Target, acylphosphatase from Desulfobulbales: MSAQRMRALVHGQVQGVFFREHTRRQAHALDLRGWVRNRPDGTVETVFEGTPQSVSRMSSWLWLGSPMARVLRVETNEEVIGDLLPSGFEIRF
Starting binder, a nanobody: QVQLVESGGGLVQAGGSLRLSCAASGSISSINAMGWYRQAPGKERELVAAITSGGDALYADSVKGRFTISRDNAKNTVYLQMNSLKPEDTAVYYCNFRDPVPSGGVVTAEEYWGKGTPVTVSS

Structure prediction before any mutation:
Amino acid sequence: MSAQRMRALVHGQVQGVFFREHTRRQAHALDLRGWVRNRPDGTVETVFEGTPQSVSRMSSWLWLGSPMARVLRVETNEEVIGDLLPSGFEIRF
Amino acid sequence: QVQLVESGGGLVQAGGSLRLSCAASGSISSINAMGWYRQAPGKERELVAAITSGGDALYADSVKGRFTISRDNAKNTVYLQMNSLKPEDTAVYYCNFRDPVPSGGVVTAEEYWGKGTPVTVSS
């Protein structure tokens, strides 16, 4: 099975609500590598890579995020795998 | 459009259990999320638990270990098993359904709410 890489921008009340920590926990549970960060425009950006099944489950999960989050919109783009991602899943600042 | 039918609320003594259910019908995508929010008098509506069509669940910290969310995808029905209930769990519980709708490379959620079902936990 080939790996799939996805980039998502998550819009809504998504910063200051532990979104990044919940994303990291979910990514570990799904055996995804990648990262998540807050952007200055108030969005959360994440890149995640793994099996198509895990990528699909993470994409669906981004609509939940964290208990205090209110996700209004998710923009997703599949990326060509070129640059190596670090092993594991990290929060970037 | 989507219709939501809730059931299972009521009055229960502290330490007791209740099971809520909510069935969604209508035009439903294969990728969606369902869940339960609650609102006590004078408080904001807050998440209790949510679950994706893929089976991944999220819980409020105040209910972890006591409540379990589950779903039957064939029936588009979500269940909330509420155990070890406390008086502070008293609220109106609302079913929530989020149906992602693709539009021009952007996915937005259409959101539907149930009418709410009262849960009262007496001390």
């Amino acid at each position: 099975m080939s790996a799939q890489r996805m980039r998502a921008l998550v819009h809504g009340q998504v910063q200051g609500v532990f979104f990044r920590e919940h994303t990291r926990r979910q990514a570990h549970a799904l055996d995804l590598r990648g990262w998540v960060r807050n952007r200055p425009d108030g969005t959360v950006e994440t890149v995640f890579e793994g099996t198509p099944q895990s990528v699909s489950r993470m994409s669906s999960w981004l609509w939940l995020g964290s208990p205090m989050a209110r996700v209004l919109r998710v923009e997703t783009n599949e990326e060509v795998i070129g640059d190596l991602l670090p092993s594991g899943f990290e929060i970037r600042f | 459009q989507v219709q939501l039918v809730e059931s299972g609320g009521g009055l229960v003594q502290a330490g007791g259990s209740l099971r809520l259910s909510c069935a969604a019908s209508g035009s439903i995508s294969s990728i969606n999320a369902m869940g339960w929010y609650r609102q006590a008098p004078g408080k904001e509506r807050e998440l209790v638990a949510a679950i994706t069509s893929g089976g991944d669940a999220l819980y409020a910290d105040s209910v972890k270990g006591r409540f379990t969310i589950s779903r039957d995808n064939a029936k588009n029905t979500v269940y909330l098993q509420m155990n070890s209930l406390k008086p502070e769990d008293t609220a109106v519980y609302y079913c929530n359904f989020r149906d992602p709708v693709p539009s021009g490379g952007v996915v937005t959620a259409e959101e539907y709410w149930g009418k709410g079902t009262p849960v009262t936990v007496s001390s």

The target, possibly one domain of a longer protein, belongs to a family of small enzymes that cleave acyl phosphates. Every structure and every ranking in these notes is a computed prediction; nothing here has been measured in an assay. Residues are numbered sequentially along each chain.

The site on the target has three parts. Helical residues H22, R25, Q26, R57, S60, W61, W63 and L64 offer a mix of charge and grease. The loop G65, S66, P67 adds a small nonpolar shelf. The strand from R70 to T76 offers backbone to pair with and a run of charged side chains. The nanobody covers the helices and loop mostly with CDR2 and the strand mostly with CDR3. Each mutant below is built on the working design, which changes only when a mutant is predicted to bind better.

The first mutant is D56→E/V107→I. In CDR2, D56 hydrogen-bonds to the target's Q26 and forms a salt bridge with its R57. In CDR3, V107 packs against the target's W63 and pairs backbone to backbone with V74. The affinity conferred by D56→E/V107→I is predicted to trail that of the working design, which stays. The model finds no placement it trusts, so neither new contact can be read. Both edits keep the chemistry and add one carbon, so a tight fit at one or both positions may be the problem.

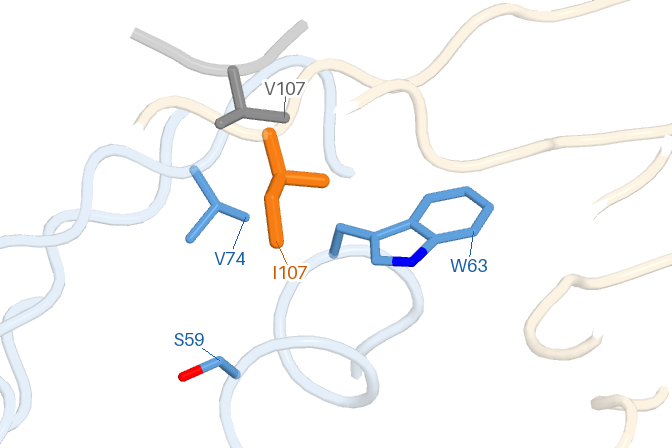
Close-up of V107→I with the target's S59, W63 and V74; the old side chain is gray, the new one orange and the target's residues blue. Only one of the repeated predictions is pictured each time, with dashes for its possible hydrogen bonds; some don't hold up in repeat predictions, and the text doesn't count them.

Next comes P100→L/T108→R, both in CDR3. P100 lies against the target's W63, and T108 packs on its R73. The P100→L/T108→R mutant binds the target better, probably, and becomes the working design. L100 still covers W63, while R108 makes only slight contact with W63 and L72. Some contacts disappear: I31 with S60, V106 with E75, and the backbone pairing of V107 with V74. The contacts don't explain the gain, and the pair leaves open which edit supplies it.

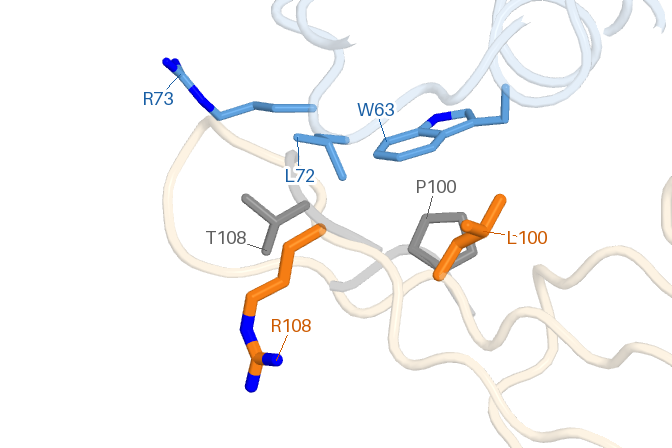
Close-up of P100→L and T108→R with the target's W63, L72 and R73.

The third mutant is I51→W/R98→L. I51, in CDR2, just grazes the target's L64. R98, in CDR3, hydrogen-bonds through its side chain to the backbone of W63. If I51→W/R98→L goes ahead, the working design will be by far the better binder of the target, the model expects, so it stays. No reliable pose emerges. Leucine cannot make R98's hydrogen bond and tryptophan is much bulkier than isoleucine; either could be to blame.

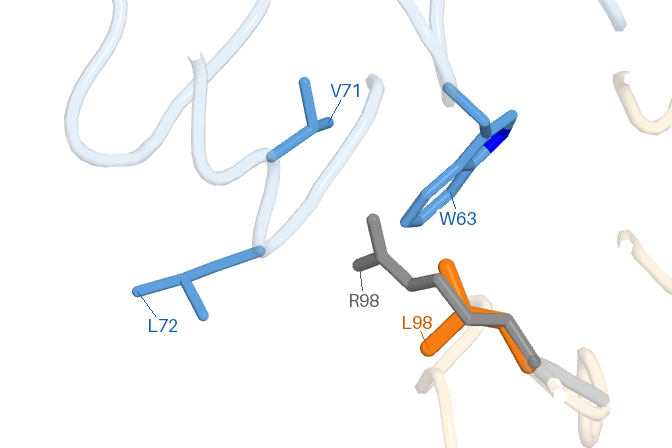
Close-up of R98→L, the variant laid onto the earlier design's pose, with the target's W63, V71 and L72.

D56→E/R108→K follows. D56 holds its salt bridge with the target's R57, and R108 has only its faint contact with W63 and L72. D56→E/R108→K appears strongly detrimental to predicted binding, and the working design stands. The interface can't be resolved with confidence. Both charges are preserved, so charge alone does not account for the loss; the altered side-chain lengths may matter.

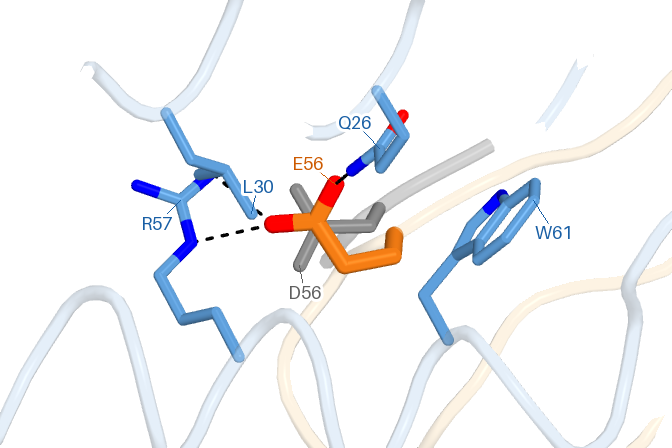
Close-up of D56→E with the target's Q26, L30, R57 and W61.

R98→D is a single edit. R98 still reaches the backbone of the target's W63 with its side chain. Set against the working design, R98→D is expected to underperform it by a wide margin, and is dropped. The modelled complex is too uncertain to show what D98 touches. Aspartate is shorter and carries the opposite charge, so it probably cannot replace arginine's reach to the backbone.

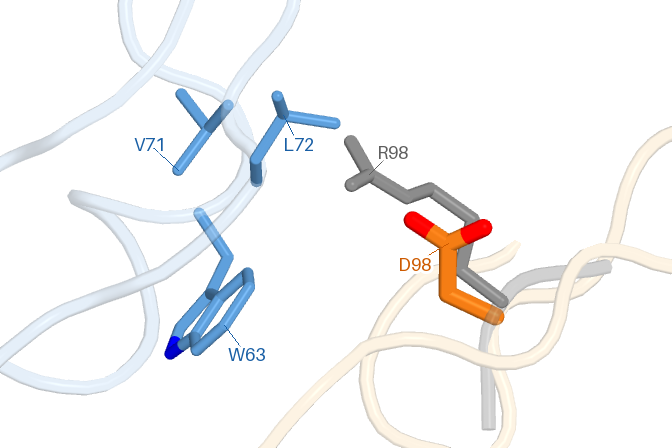
Close-up of R98→D, the variant laid onto the earlier design's pose, with the target's W63, V71 and L72.

R108→T is also a single edit, made where R108 only brushes the target's W63 and L72. The affinity conferred by R108→T is predicted to exceed that of the working design by a large margin, and this mutant takes its place. T108 packs on the target's R73. Two backbone hydrogen bonds to the strand appear as well, G105 with T76 and V107 with V74. A likely reason is that threonine, small and uncharged, sits beside R73 without the repulsion an arginine would bring.

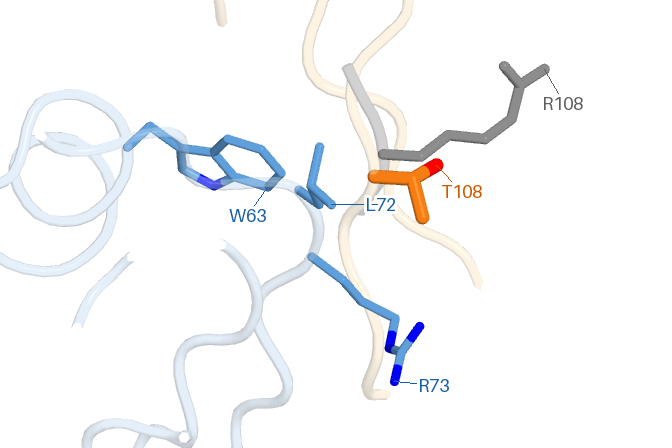
Close-up of R108→T with the target's W63, L72 and R73.

L58→D/V106→G changes both loops. L58, in CDR2, packs among the target's W61, L64, S66 and P67; V106, in CDR3, packs on R73 and E75. The L58→D/V106→G mutant binds the target far worse, probably, so the working design is kept. The pose shifts: D58 now touches F18, P67 and M68 and hydrogen-bonds to H22, while G106 has no steady contact. A charged side chain suits that greasy pocket poorly, and glycine has no side chain to pack, but the two effects can't be separated.

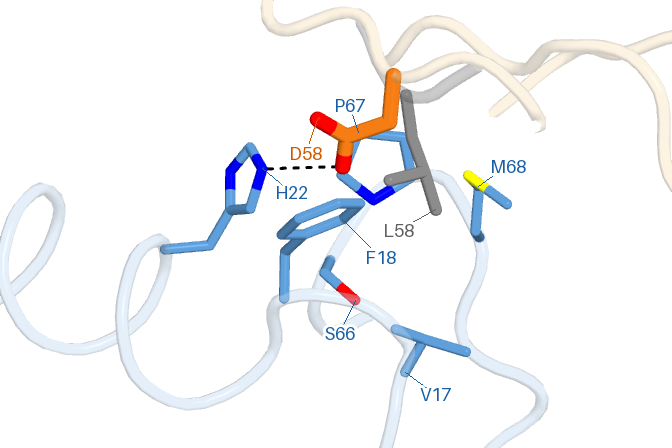
Close-up of L58→D, the old binder laid onto the new pose, with the target's V17, F18, H22, S66, P67 and M68.

L58→M tests the same CDR2 position alone, starting from leucine's packing on the target's W61, L64, S66 and P67. If L58→M goes ahead, the working design will be the better binder of the target, by prediction, and it remains. M58 keeps all four neighbors and adds G65, yet the backbone bond between G105 and T76 is lost. Methionine is as greasy but more flexible, so holding it in place may cost more.

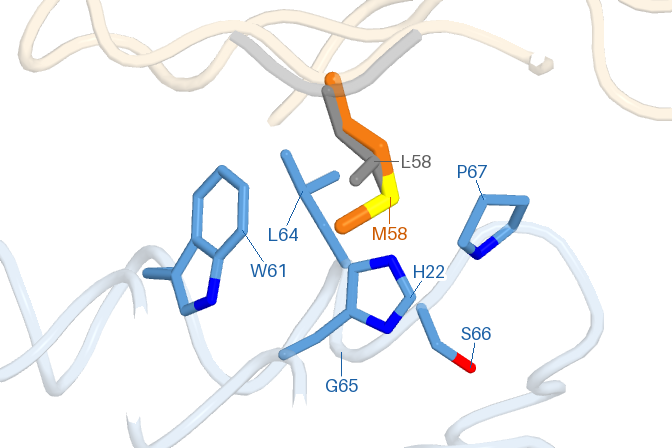
Close-up of L58→M with the target's H22, W61, L64, G65, S66 and P67.

T52→A/D56→N alters two CDR2 residues. T52 packs on the target's S60 and L64, and D56 pairs with R57. T52→A/D56→N appears highly detrimental to binding, the model suggests, and is set aside. It yields no pose worth reading. Asparagine has no charge to offer R57, which may be part of the loss; the share owed to T52→A is unknown.

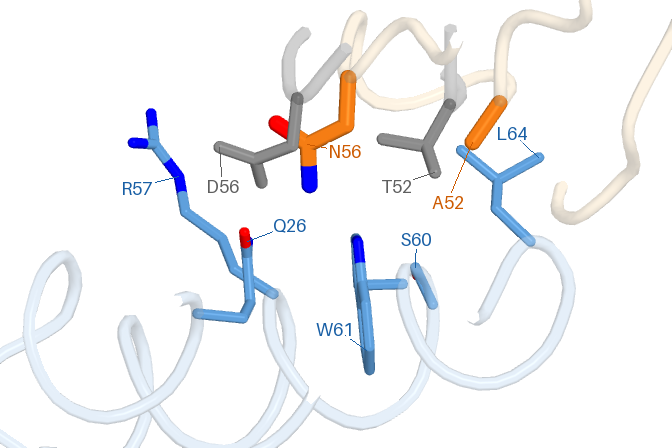
Close-up of T52→A and D56→N with the target's Q26, R57, S60, W61 and L64.

R98→Q/A109→Y stays within CDR3. R98 now hydrogen-bonds through its side chain to the backbone of both W63 and V71 on the target, and A109 packs on W63. Standing against the working design, R98→Q/A109→Y is predicted to fall far short, so nothing is carried forward. Q98 keeps the bond to W63 but loses V71; Y109 still covers W63. N32 gains contacts with S60, while G105 loses T76, V106 loses R73 and V107 loses W63. Glutamine's shorter reach, tyrosine's bulk, or both may disturb the loop.

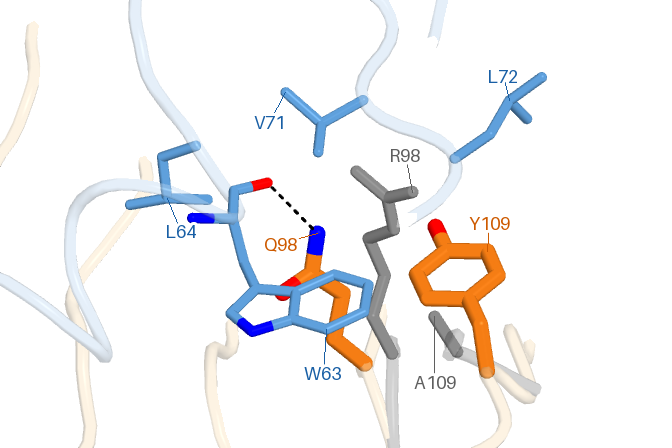
Close-up of R98→Q and A109→Y with the target's W63, L64, V71 and L72.

I51→V trims a CDR2 residue that only grazes the target's L64. The affinity conferred by I51→V is predicted to trail that of the working design, which stays. V51 grazes L64 just as before, so the contacts don't explain the drop.

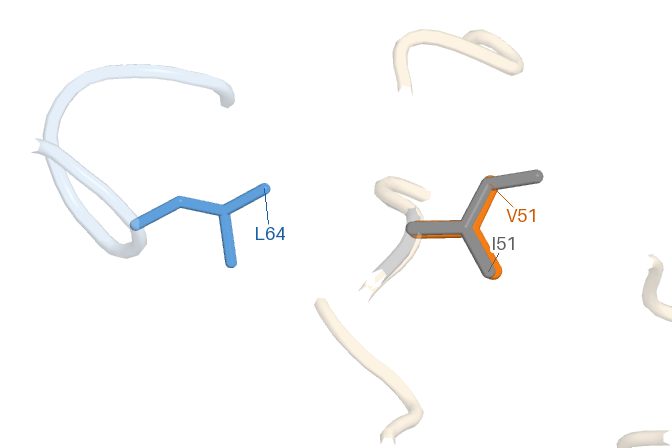
Close-up of I51→V with the target's L64.

L58→V/T108→A shortens one side chain in each loop. L58 packs on the target's W61, L64, S66 and P67, and T108 on its R73. The L58→V/T108→A mutant binds the target much worse, probably, and is not kept. V58 retains L64 and P67 but loses W61 and S66; A108 slips off R73 and only skims L72. Lost packing from the smaller side chains is a plausible cause, though the pair hides each edit's share.

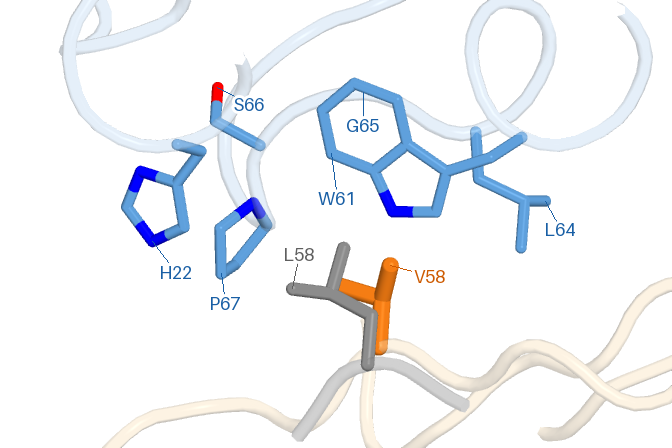
Close-up of L58→V with the target's H22, W61, L64, G65, S66 and P67.

A50→R/R98→K puts a large charged residue where A50 packs on the target's L64, and replaces the arginine that bonds to the backbone of W63 and V71. If A50→R/R98→K goes ahead, the working design will be much the better binder, the model expects; it stays. The prediction offers no dependable contacts. Arginine at 50 brings both bulk and charge against a greasy leucine, which may be enough to upset the fit, but lysine's part is untested alone.

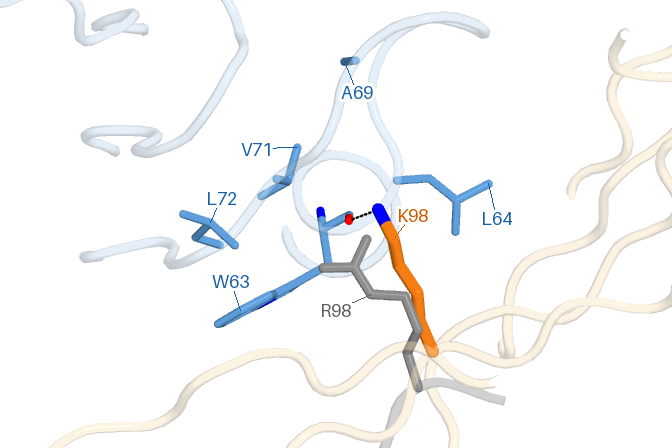
Close-up of R98→K with the target's W63, L64, A69, V71 and L72.

A33→W enlarges a CDR1 residue that makes only marginal contact with the target's L64. A33→W appears severely detrimental to predicted binding, and the working design holds. The model cannot settle the complex. Tryptophan is probably too big for the space alanine occupies.

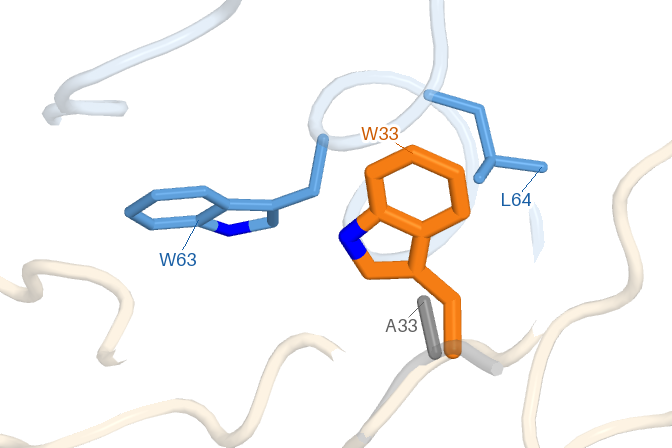
Close-up of A33→W with the target's W63 and L64.

T52→S/V107→I makes two conservative edits. T52 packs on the target's S60 and L64; V107 packs on W63 and pairs with the backbone of V74. Measured against the working design, T52→S/V107→I is predicted to underperform badly, and it goes no further. S52 and I107 keep all those contacts, but L58 loses W61 and G105 loses its backbone bond to T76. Why such mild edits should cost so much is not clear from the contacts.

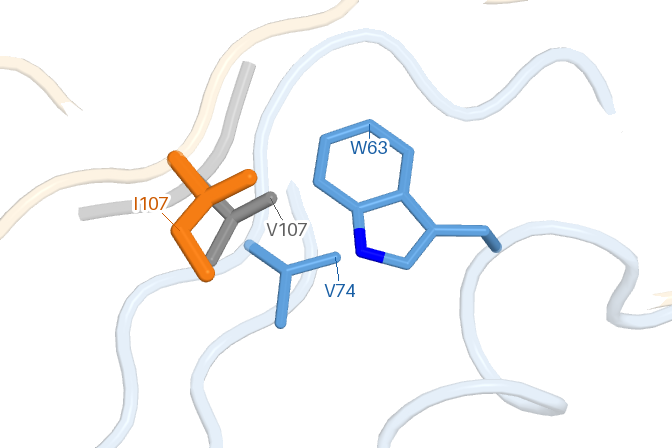
Close-up of V107→I with the target's W63 and V74.

D56→L/V107→G removes the charge that pairs with the target's R57, and the side chain that packs on W63 beside the backbone bond to V74. The affinity conferred by D56→L/V107→G is predicted to trail that of the working design by a wide margin, so the design is unchanged. The placement is unreliable. Leucine cannot form the salt bridge and glycine has no side chain to cover W63; either loss, or both, may count.

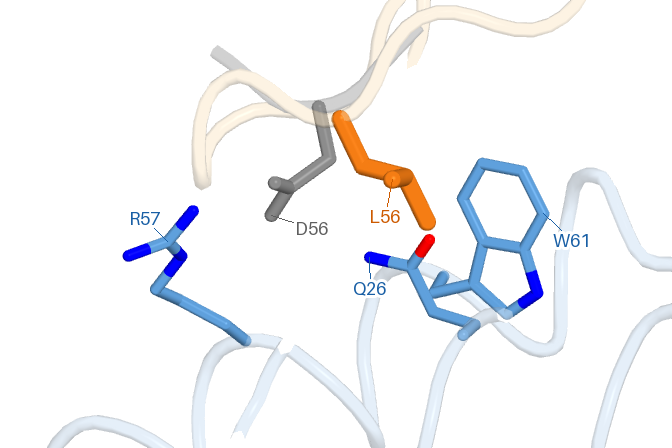
Close-up of D56→L, the variant laid onto the earlier design's pose, with the target's Q26, R57 and W61.

A50→F swaps the small CDR2 residue on the target's L64 for a large aromatic one. The A50→F mutant binds the target far worse, probably, and is dropped. No firm contacts can be assigned to F50. Phenylalanine is greasy enough for L64, so its size is the likelier fault.

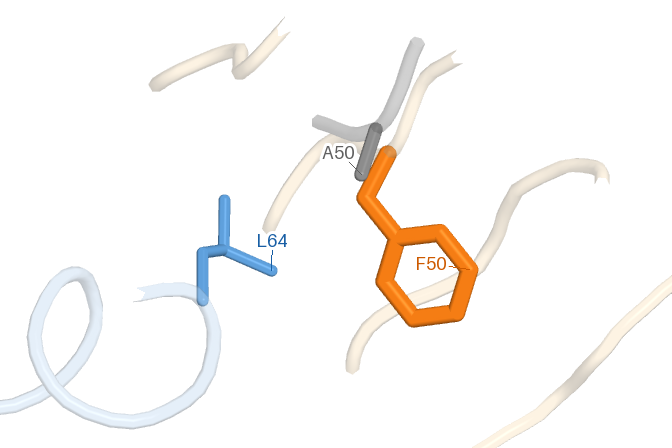
Close-up of A50→F with the target's L64.

L58→S/G105→Y touches both loops. L58 packs on the target's W61, L64, S66 and P67, and G105 pairs backbone to backbone with T76. If L58→S/G105→Y goes ahead, the working design will be by far the better binder, by prediction, and it is retained. The pose is too uncertain to interpret. Serine is small and polar where leucine fills a greasy pocket, and tyrosine adds bulk at a glycine; the pair can't apportion the loss.

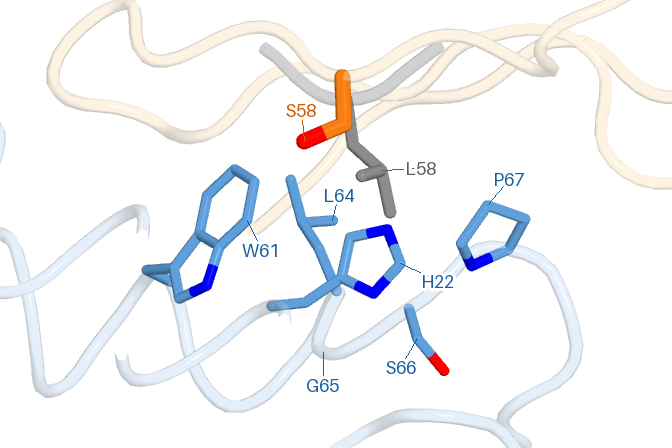
Close-up of L58→S, the variant laid onto the earlier design's pose, with the target's H22, W61, L64, G65, S66 and P67.

The best design overall is therefore the one carried since R108→T. That edit restores the starting threonine, so only P100→L separates this design from the start, and it is predicted to bind far better. This comparison isolates leucine at 100 as a large predicted gain, although proline and leucine both pack on W63.

Final design: QVQLVESGGGLVQAGGSLRLSCAASGSISSINAMGWYRQAPGKERELVAAITSGGDALYADSVKGRFTISRDNAKNTVYLQMNSLKPEDTAVYYCNFRDLVPSGGVVTAEEYWGKGTPVTVSS

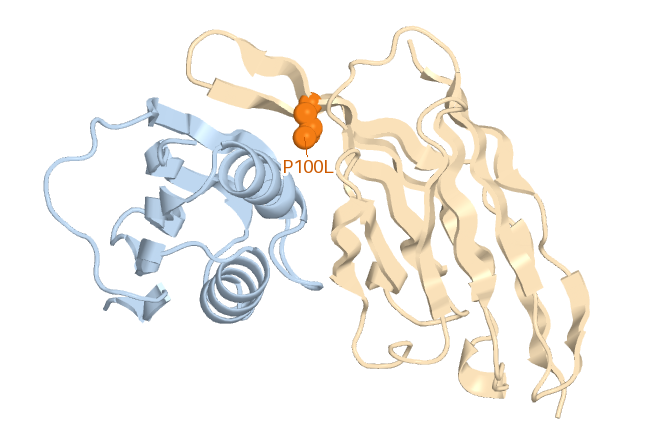
The whole final complex, target pale blue and binder pale orange, with the side chains that differ from the start as orange spheres.

What the predictions favor against this target is a close, mostly greasy fit pinned by a few polar contacts. In CDR2, position 58 wants leucine: methionine alone is predicted worse, and aspartate, valine and serine fare far worse in pairs. Position 50 wants to stay small over L64, since phenylalanine alone is heavily penalized. A33 also looks intolerant of bulk, and I51 is better left alone. D56 faces R57, and every mutant that changes it is predicted to lose, even with glutamate, but always alongside a second edit. T52 carries the same doubt.

In CDR3, leucine at 100 suits W63. R98 reaches the backbone of W63 and V71; aspartate fails there alone, while leucine, glutamine and lysine fail only in company. Threonine at 108 is clearly favored over arginine beside R73. V107 covers W63 and pairs with V74, and G105 pairs with T76; edits at either come only in losing pairs, so keeping them is the cautious choice. E111, which forms a salt bridge with R70, is never tested. Above all, avoid large side chains at the small CDR1 and CDR2 positions, charge in the pocket around L58, and added positive charge beside R73.